# Shaping a minibinder against SirA

The binder covers a mostly helical surface of SirA, the sporulation inhibitor of replication protein from Aquibacillus, where aromatic and aliphatic side chains lie among charged and polar ones. All structures and binding effects here are inferred by computation, not measured.

Target sequence: MQKYTIFWVEEEFCYHYYYKSEILYRFFKEYMEQTSRRDLFSQFIYITRVLPYSKLLNHVQMCHKNELKLHMSGKKINIQKDGQYMELHLHKRYMTIYCQSVQVADALLFQPLKVFHPSFFIIENGSFNAGWITPMKKEVLL

Starting binder, 82 residues: DEDERKLFVVEVVDDEGERVELIARGTERRFRRALPKIVRLLRRLLRGELTREEVYEEIQRDDPELEVFLEESPAERARRRR

Folding the sequences together gives this model.
Amino acid sequence: MQKYTIFWVEEEFCYHYYYKSEILYRFFKEYMEQTSRRDLFSQFIYITRVLPYSKLLNHVQMCHKNELKLHMSGKKINIQKDGQYMELHLHKRYMTIYCQSVQVADALLFQPLKVFHPSFFIIENGSFNAGWITPMKKEVLL
Amino acid sequence: DEDERKLFVVEVVDDEGERVELIARGTERRFRRALPKIVRLLRRLLRGELTREEVYEEIQRDDPELEVFLEESPAERARRRR
Repeated sequence: MQKYTIFWVEEEFCYHYYYKSEILYRFFKEYMEQTSRRDLFSQFIYITRVLPYSKLLNHVQMCHKNELKLHMSGKKINIQKDGQYMELHLHKRYMTIYCQSVQVADALLFQPLKVFHPSFFIIENGSFNAGWITPMKKEVLL
Repeated sequence: DEDERKLFVVEVVDDEGERVELIARGTERRFRRALPKIVRLLRRLLRGELTREEVYEEIQRDDPELEVFLEESPAERARRRR
């Protein structure tokens, strides 16, 4: 089982830190590790958005043509499709996921999230892997 | 419009080329009033005289309506690398 944490970052910070994502990675890691620091919490609220789970889950289900099997228990959601499964743990401004593989998480959740909004930021827990869900478009200038 | 809340970026670079950045949201008037002190605080942060928490709290004390995101300082980053 692999574990990921997903944040929904305000667009201006996605734009500003797109090529400097290590800075956001270190901030989110620090925030998650030092939950008693009021300054970190205040800055976390400033740069992130509240996750709209009702809209988000409906969107994910529509991306899968309503073929996902969802089982909710408290703040946990088990998602299943075609023998693939993952579990979401819901928080106000971030979600933690547990999945069989990154390929399963990508198919069931990350691809729908890319369509929903470009500024999700994903951290693989227990590693230094992190990144934006959608690369920003670049204009070629001559 | 100076009454519109805007995003402002402050970067301070020391004599050795080390840098730290702060992003603030507020009105232009509030930002201009805070800027001289912000620059002084960021210089002290770069010199290791203040922590990021101390800088944040000082800015917040002066103007709680100024939203701030303060990057990790080079000194803090060096300690976290071990």

Each mutant is made from and compared with the current lead, the best design so far. Mutations are always in the binder.

## 1. Glu53Leu/Glu67Met

Problem: Glu53, in helix 2, forms a salt bridge with target Arg37 and touches Asp39. Glu67, in strand 3, rests on target Tyr46. Does Glu53Leu/Glu67Met help or hurt predicted binding?

Solution: It hurts. Leu53 keeps only Asp39, while Met67 still meets Tyr46. Leucine may suit that charged patch poorly, but either mutation could be responsible.

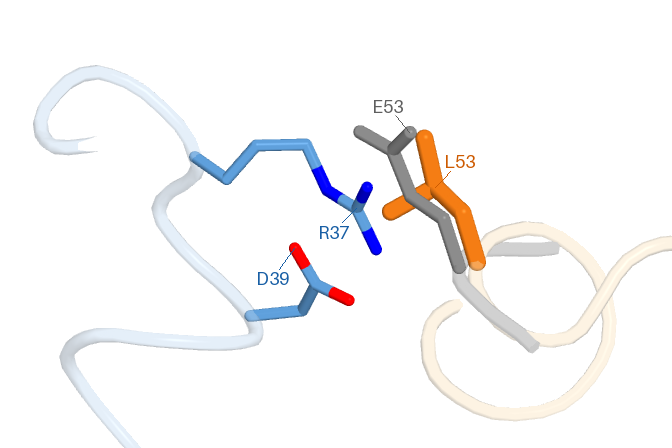
Glu53Leu beside target Arg37 and Asp39, with the old side chain gray, the new one orange and target residues blue. In every panel, a dashed line is a polar contact in that particular model; the text counts only contacts that most of the models share.

## 2. Leu7Ile/Tyr56Trp/Glu71Pro

Problem: Loop residue Leu7 touches target Glu12, and Tyr56 in helix 2 covers target Asp39, Ser42 and Gln43. Loop residue Glu71 hydrogen-bonds to target Tyr17 and touches target Ile23. True or false: Leu7Ile/Tyr56Trp/Glu71Pro weakens predicted binding.

Solution: False, it strengthens it, and this mutant becomes the current lead. Trp56 adds target Arg38, Pro71 meets target Ile23 and Phe27, and Ile7 only grazes SirA. Broader ring packing may help, though no mutation is tested alone.

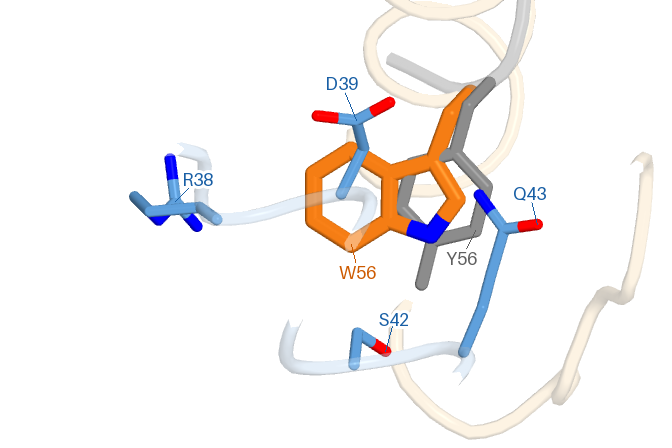
Tyr56Trp with target Arg38, Asp39, Ser42 and Gln43.

## 3. Phe69Tyr

Problem: Phe69, in strand 3, nestles among target Phe13, Tyr17, Leu24, Phe27, Gln43, Tyr46 and Ile47. Does Phe69Tyr strengthen or weaken the modelled complex?

Solution: It weakens it greatly. Tyr69 loses Leu24 and Gln43. The largely hydrophobic pocket probably accommodates a hydroxyl poorly, since burying one without a partner is costly.

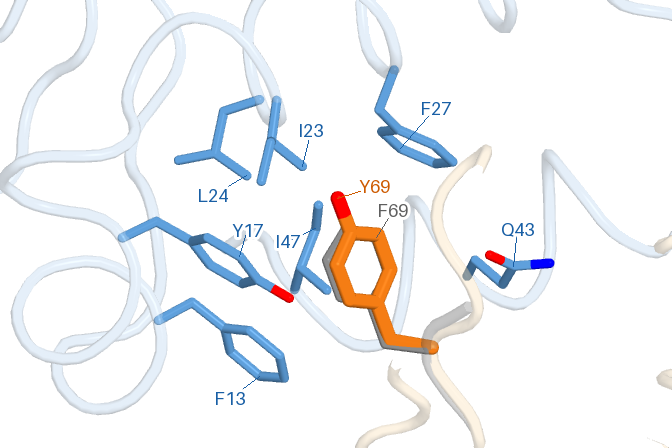
Phe69Tyr among target Phe13, Tyr17, Leu24, Phe27 and Ile47.

## 4. Glu28Pro/Leu66Ile

Problem: Neither Glu28 in helix 1 nor loop residue Leu66 has a lasting contact with SirA. What does Glu28Pro/Leu66Ile do to predicted affinity?

Solution: It raises it, and both mutations are carried forward. Neither new residue engages SirA, although binder Arg77 now leans on target Arg26 and binder Pro71 and Glu72 lose contacts. These shifts do not clearly explain the gain.

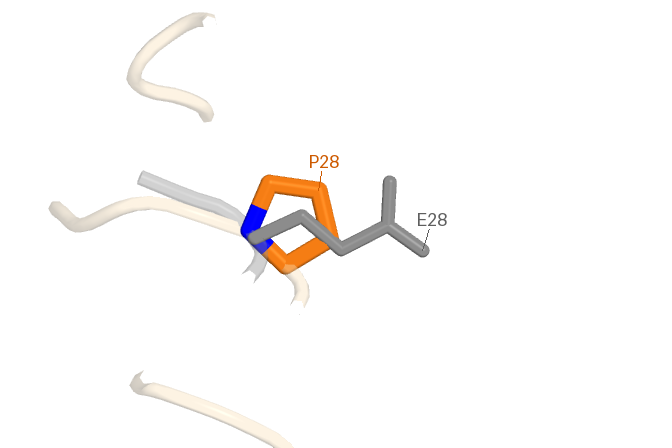
Glu28Pro, with no target residue near enough to draw.

## 5. Leu70Ser/Arg77Thr

Problem: The backbone of loop residue Leu70 hydrogen-bonds to target Gln43. Arg77, in helix 3, pairs with target Glu22 and lies against Arg26. Will Leu70Ser/Arg77Thr let the modelled binder engage SirA more strongly?

Solution: No, far less strongly. No reliable bound arrangement emerges, so the new contacts are unknown. Threonine lacks arginine's reach and charge, a possible cause that this pair cannot isolate.

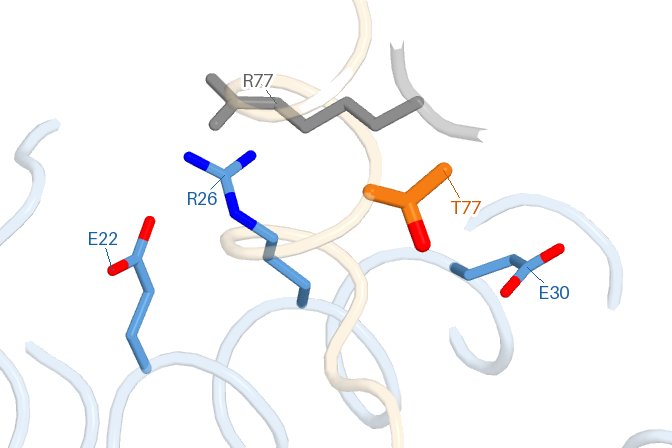
Arg77Thr laid onto the earlier pose, near target Glu22, Arg26 and Glu30.

## 6. Ile23Asn/Glu67Ile

Problem: Binder Ile23, in strand 2, sits against target Phe13, His16 and Tyr17, while Glu67 touches target Tyr46. Is Ile23Asn/Glu67Ile expected to help or hurt?

Solution: It hurts badly. Asn23 keeps Phe13 and hydrogen-bonds to Tyr46 but leaves His16 and Tyr17, while Ile67 stays on Tyr46. Lost hydrophobic cover is a plausible cause, though Ile67 may contribute.

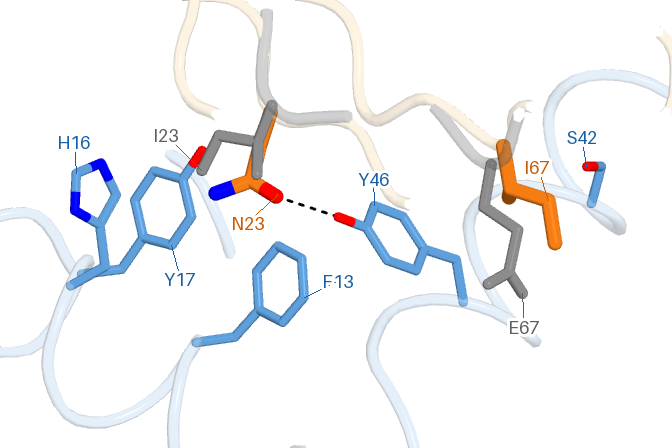
Ile23Asn/Glu67Ile with target Phe13, His16, Tyr17 and Tyr46.

## 7. Glu53Gln

Problem: Glu53 pairs with target Arg37 but also lies near the like-charged Asp39. True or false: Glu53Gln makes the design a weaker predicted binder.

Solution: False; computed binding barely shifts, and the current lead stays. Gln53 touches both residues without a salt bridge. Losing an attraction and a repulsion together may roughly cancel out.

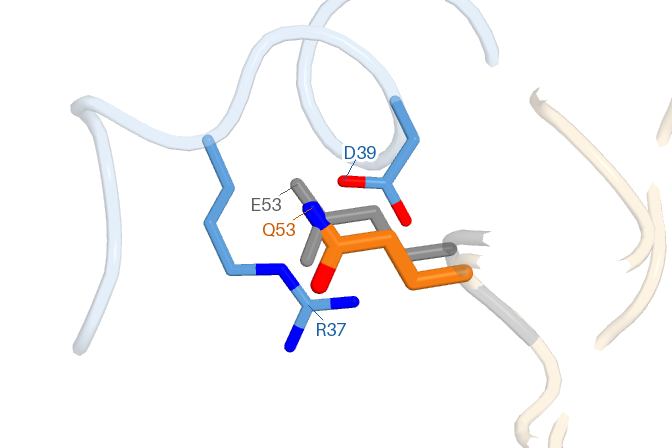
Glu53Gln beside target Arg37 and Asp39.

## 8. Arg52Glu

Problem: Arg52, in helix 2, forms a salt bridge with target Glu30 and lies near target Arg37. Does Arg52Glu strengthen or weaken the predicted complex?

Solution: It weakens it sharply. Glu52 finds no stable partner. The reversal removes the bridge and probably makes Glu30 repel the binder.

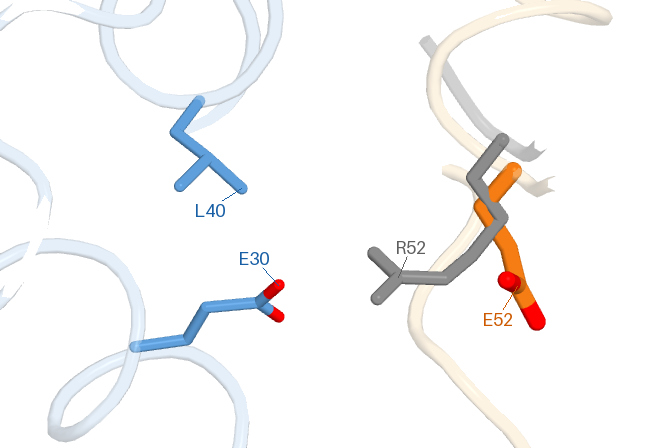
Arg52Glu with target Glu30 and Leu40.

## 9. Arg25Lys/Phe69Tyr

Problem: Arg25, in strand 2, pairs with target Glu12 and meets target Tyr46 through packing and a backbone hydrogen bond. Phe69 fills the hydrophobic pocket. What does Arg25Lys/Phe69Tyr do to computed affinity?

Solution: It lowers it greatly. Lys25 retains only the Tyr46 packing, and Tyr69 again loses target Leu24. Phe69Tyr is very damaging alone, so lysine's share is unclear.

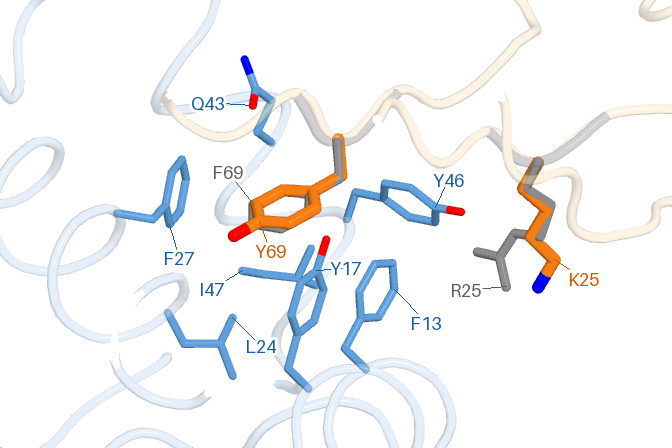
Arg25Lys/Phe69Tyr with target Phe13, Tyr17, Leu24, Phe27 and Tyr46.

## 10. Leu70Ser

Problem: Leu70 holds target Gln43 through its backbone. Will Leu70Ser alone let the binder engage more strongly in the prediction?

Solution: No, about as strongly, and it is not kept. Ser70 preserves the bond, which needs no particular side chain. This suggests that the loss in mutant 5 comes from Arg77Thr, alone or in combination.

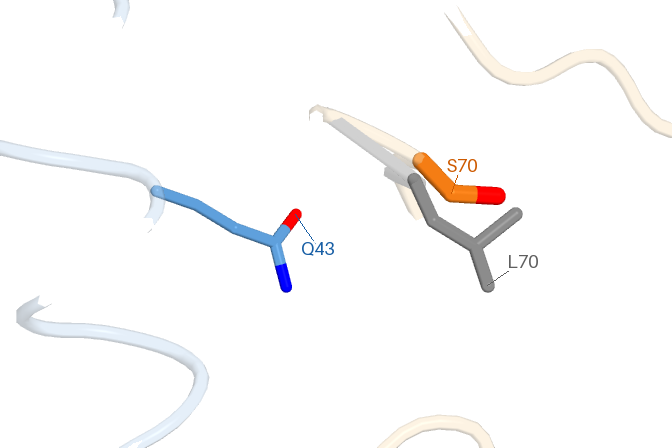
Leu70Ser beside target Gln43.

## 11. Arg25Ile/Trp56Asn

Problem: Arg25 contacts target Glu12 and Tyr46, and Trp56 spans target Arg38, Asp39, Ser42 and Gln43. Does Arg25Ile/Trp56Asn help or hurt modelled binding?

Solution: It hurts severely, and the binder can no longer be placed with confidence. Shrinking two large contact residues probably strips away packing, but their effects cannot be separated.

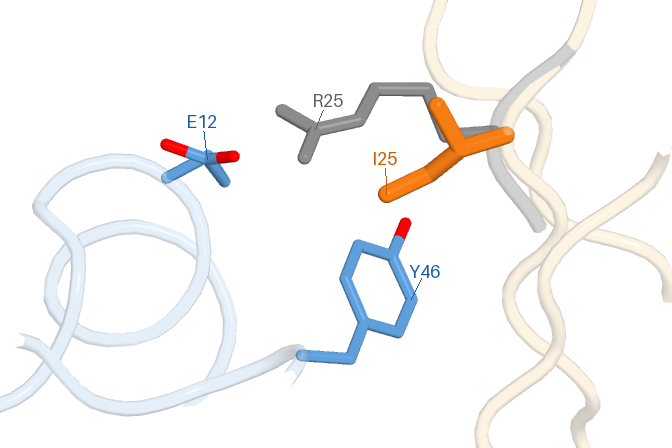
Arg25Ile laid onto the earlier pose, near target Glu12 and Tyr46.

## 12. Glu21Arg/Ile23Val/Glu53Leu

Problem: Glu21, in strand 2, hydrogen-bonds to target His16. Binder Ile23 touches target Phe13, His16 and Tyr17, and Glu53 meets target Arg37 and Asp39. True or false: Glu21Arg/Ile23Val/Glu53Leu weakens predicted binding.

Solution: True, it becomes much weaker, with no trustworthy pose to inspect. The charge reversal, the smaller hydrophobic side chain and the leucine in a charged patch could each contribute.

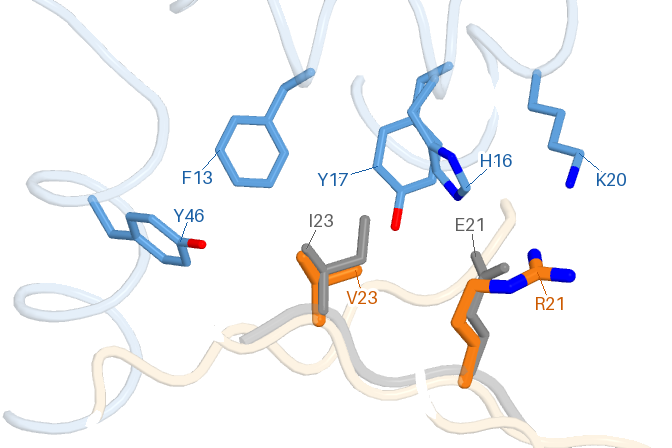
Glu21Arg/Ile23Val laid onto the earlier pose, near target Phe13, His16, Tyr17 and Lys20.

## 13. Glu21Asp

Problem: Glu21 both rests against target His16 and hydrogen-bonds to it. Does Glu21Asp strengthen or weaken the computed complex?

Solution: It weakens it. Asp21 loses His16 and merely brushes target Lys20. The charge is unchanged, so being one carbon shorter is the likely problem.

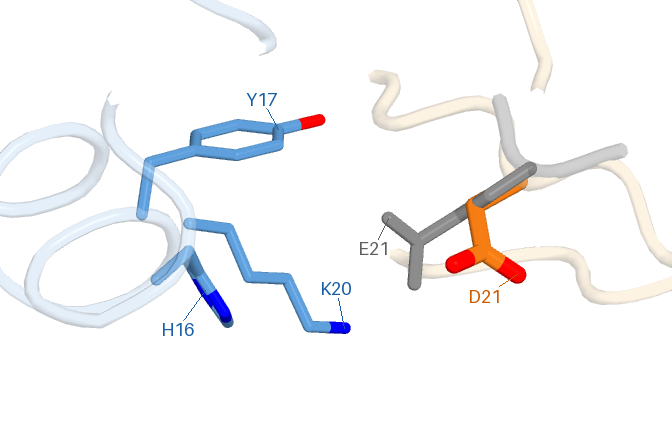
Glu21Asp with target His16, Tyr17 and Lys20.

## 14. Glu53Arg

Problem: Glu53 lies against target Arg37, which attracts it, and Asp39, which repels it. What does Glu53Arg do to predicted affinity?

Solution: Nothing meaningful, so glutamate stays. Arg53 bridges to Asp39 and now has Arg37 as its like-charged neighbour. This mixed patch apparently accepts either charge.

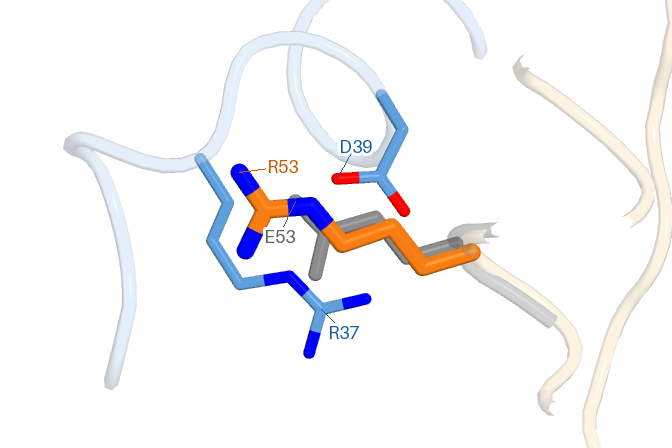
Glu53Arg beside target Arg37 and Asp39.

## 15. Glu2Asp/Asp14Asn/Leu70Ile

Problem: Loop residue Glu2 and Asp14 in strand 1 lack consistent target contacts, while Leu70 bonds to target Gln43. Will Glu2Asp/Asp14Asn/Leu70Ile tighten the binder's predicted hold?

Solution: No, it holds about as strongly, and the current lead is unchanged. Asp2 and Asn14 remain off the interface, and Ile70 keeps the backbone bond, which probably explains the tolerance.

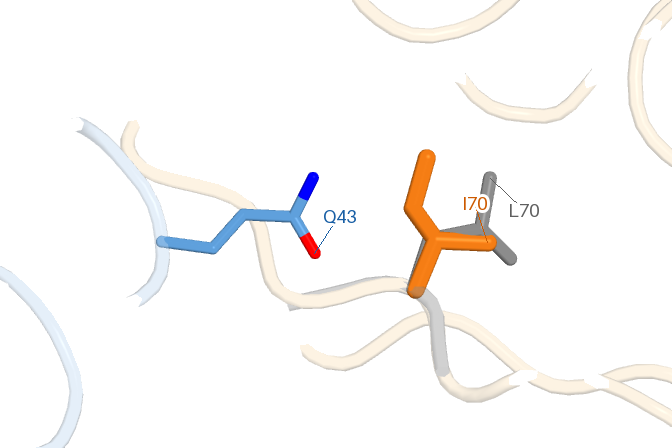
Leu70Ile beside target Gln43.

## 16. Ala24Pro

Problem: Ala24, in strand 2, only skims target Tyr46. Does Ala24Pro help or hurt predicted binding?

Solution: It helps, and this mutant becomes the current lead. Pro24 also just skims Tyr46, but binder Ile23 gains a backbone hydrogen bond to that residue, while Arg25 loses its bridge to target Glu12. Proline may fix the backbone in a favorable shape.

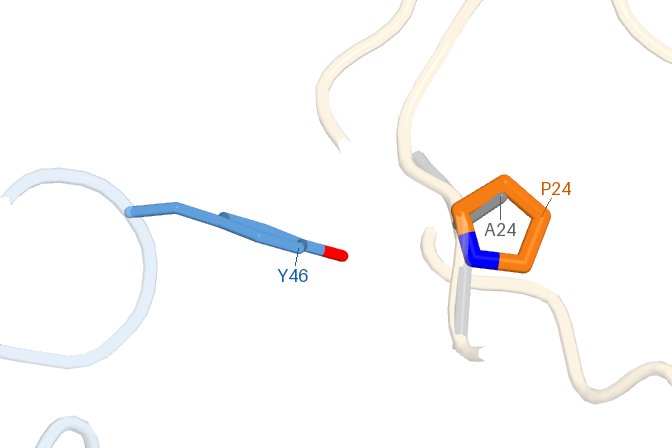
Ala24Pro beside target Tyr46.

## 17. Glu53Gly/Leu70Tyr

Problem: Glu53 contacts target Arg37 and Asp39, and Leu70 bonds to target Gln43. True or false: Glu53Gly/Leu70Tyr is expected to weaken binding.

Solution: True, and it is not kept. Tyr70 keeps the bond and adds packing against Gln43, but Gly53 hardly reaches SirA, and binder Arg52 loses its bridge to target Glu30. Glycine may loosen helix 2, although a role for tyrosine cannot be excluded.

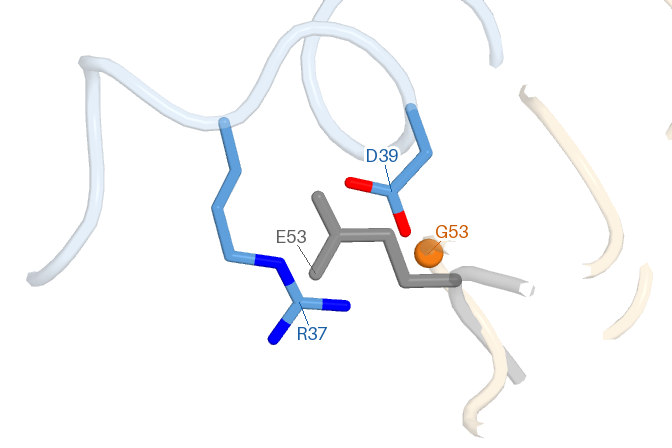
Glu53Gly beside target Arg37 and Asp39.

## What SirA wants from a binder

The best design is mutant 16, carrying Leu7Ile/Ala24Pro/Glu28Pro/Tyr56Trp/Leu66Ile/Glu71Pro. Its interface is modelled with confidence, and it is predicted to bind far better than the starting binder.

Final sequence: DEDERKIFVVEVVDDEGERVELIPRGTPRRFRRALPKIVRLLRRLLRGELTREEVWEEIQRDDPEIEVFLPESPAERARRRR

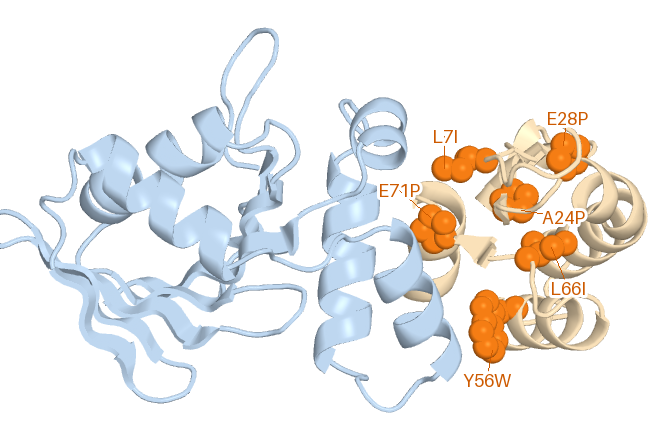
The final complex, with the target pale blue, the binder pale orange and side chains that differ from the start as orange spheres.

The predictions favor phenylalanine at binder position 69 for the hydrophobic pocket, arginine at 52 opposite target Glu30, and glutamate at 21, long enough to reach target His16. They also favor proline at 24, where the neighbouring backbone bonds to target Tyr46.

Combined mutations give less certain support to the binder's hydrophobic Ile23, broad Trp56 and long Arg25 and Arg77, and to Pro28 with Ile66 outside the interface. Position 53 accepts long polar side chains of either charge or none, and position 70, which bonds through its backbone, tolerates serine or isoleucine.

The predictions disfavor a hydroxyl on the ring at 69, a negative charge at 52 and a shorter acid at 21. More tentatively, they argue against asparagine at 23 and leucine or glycine at 53.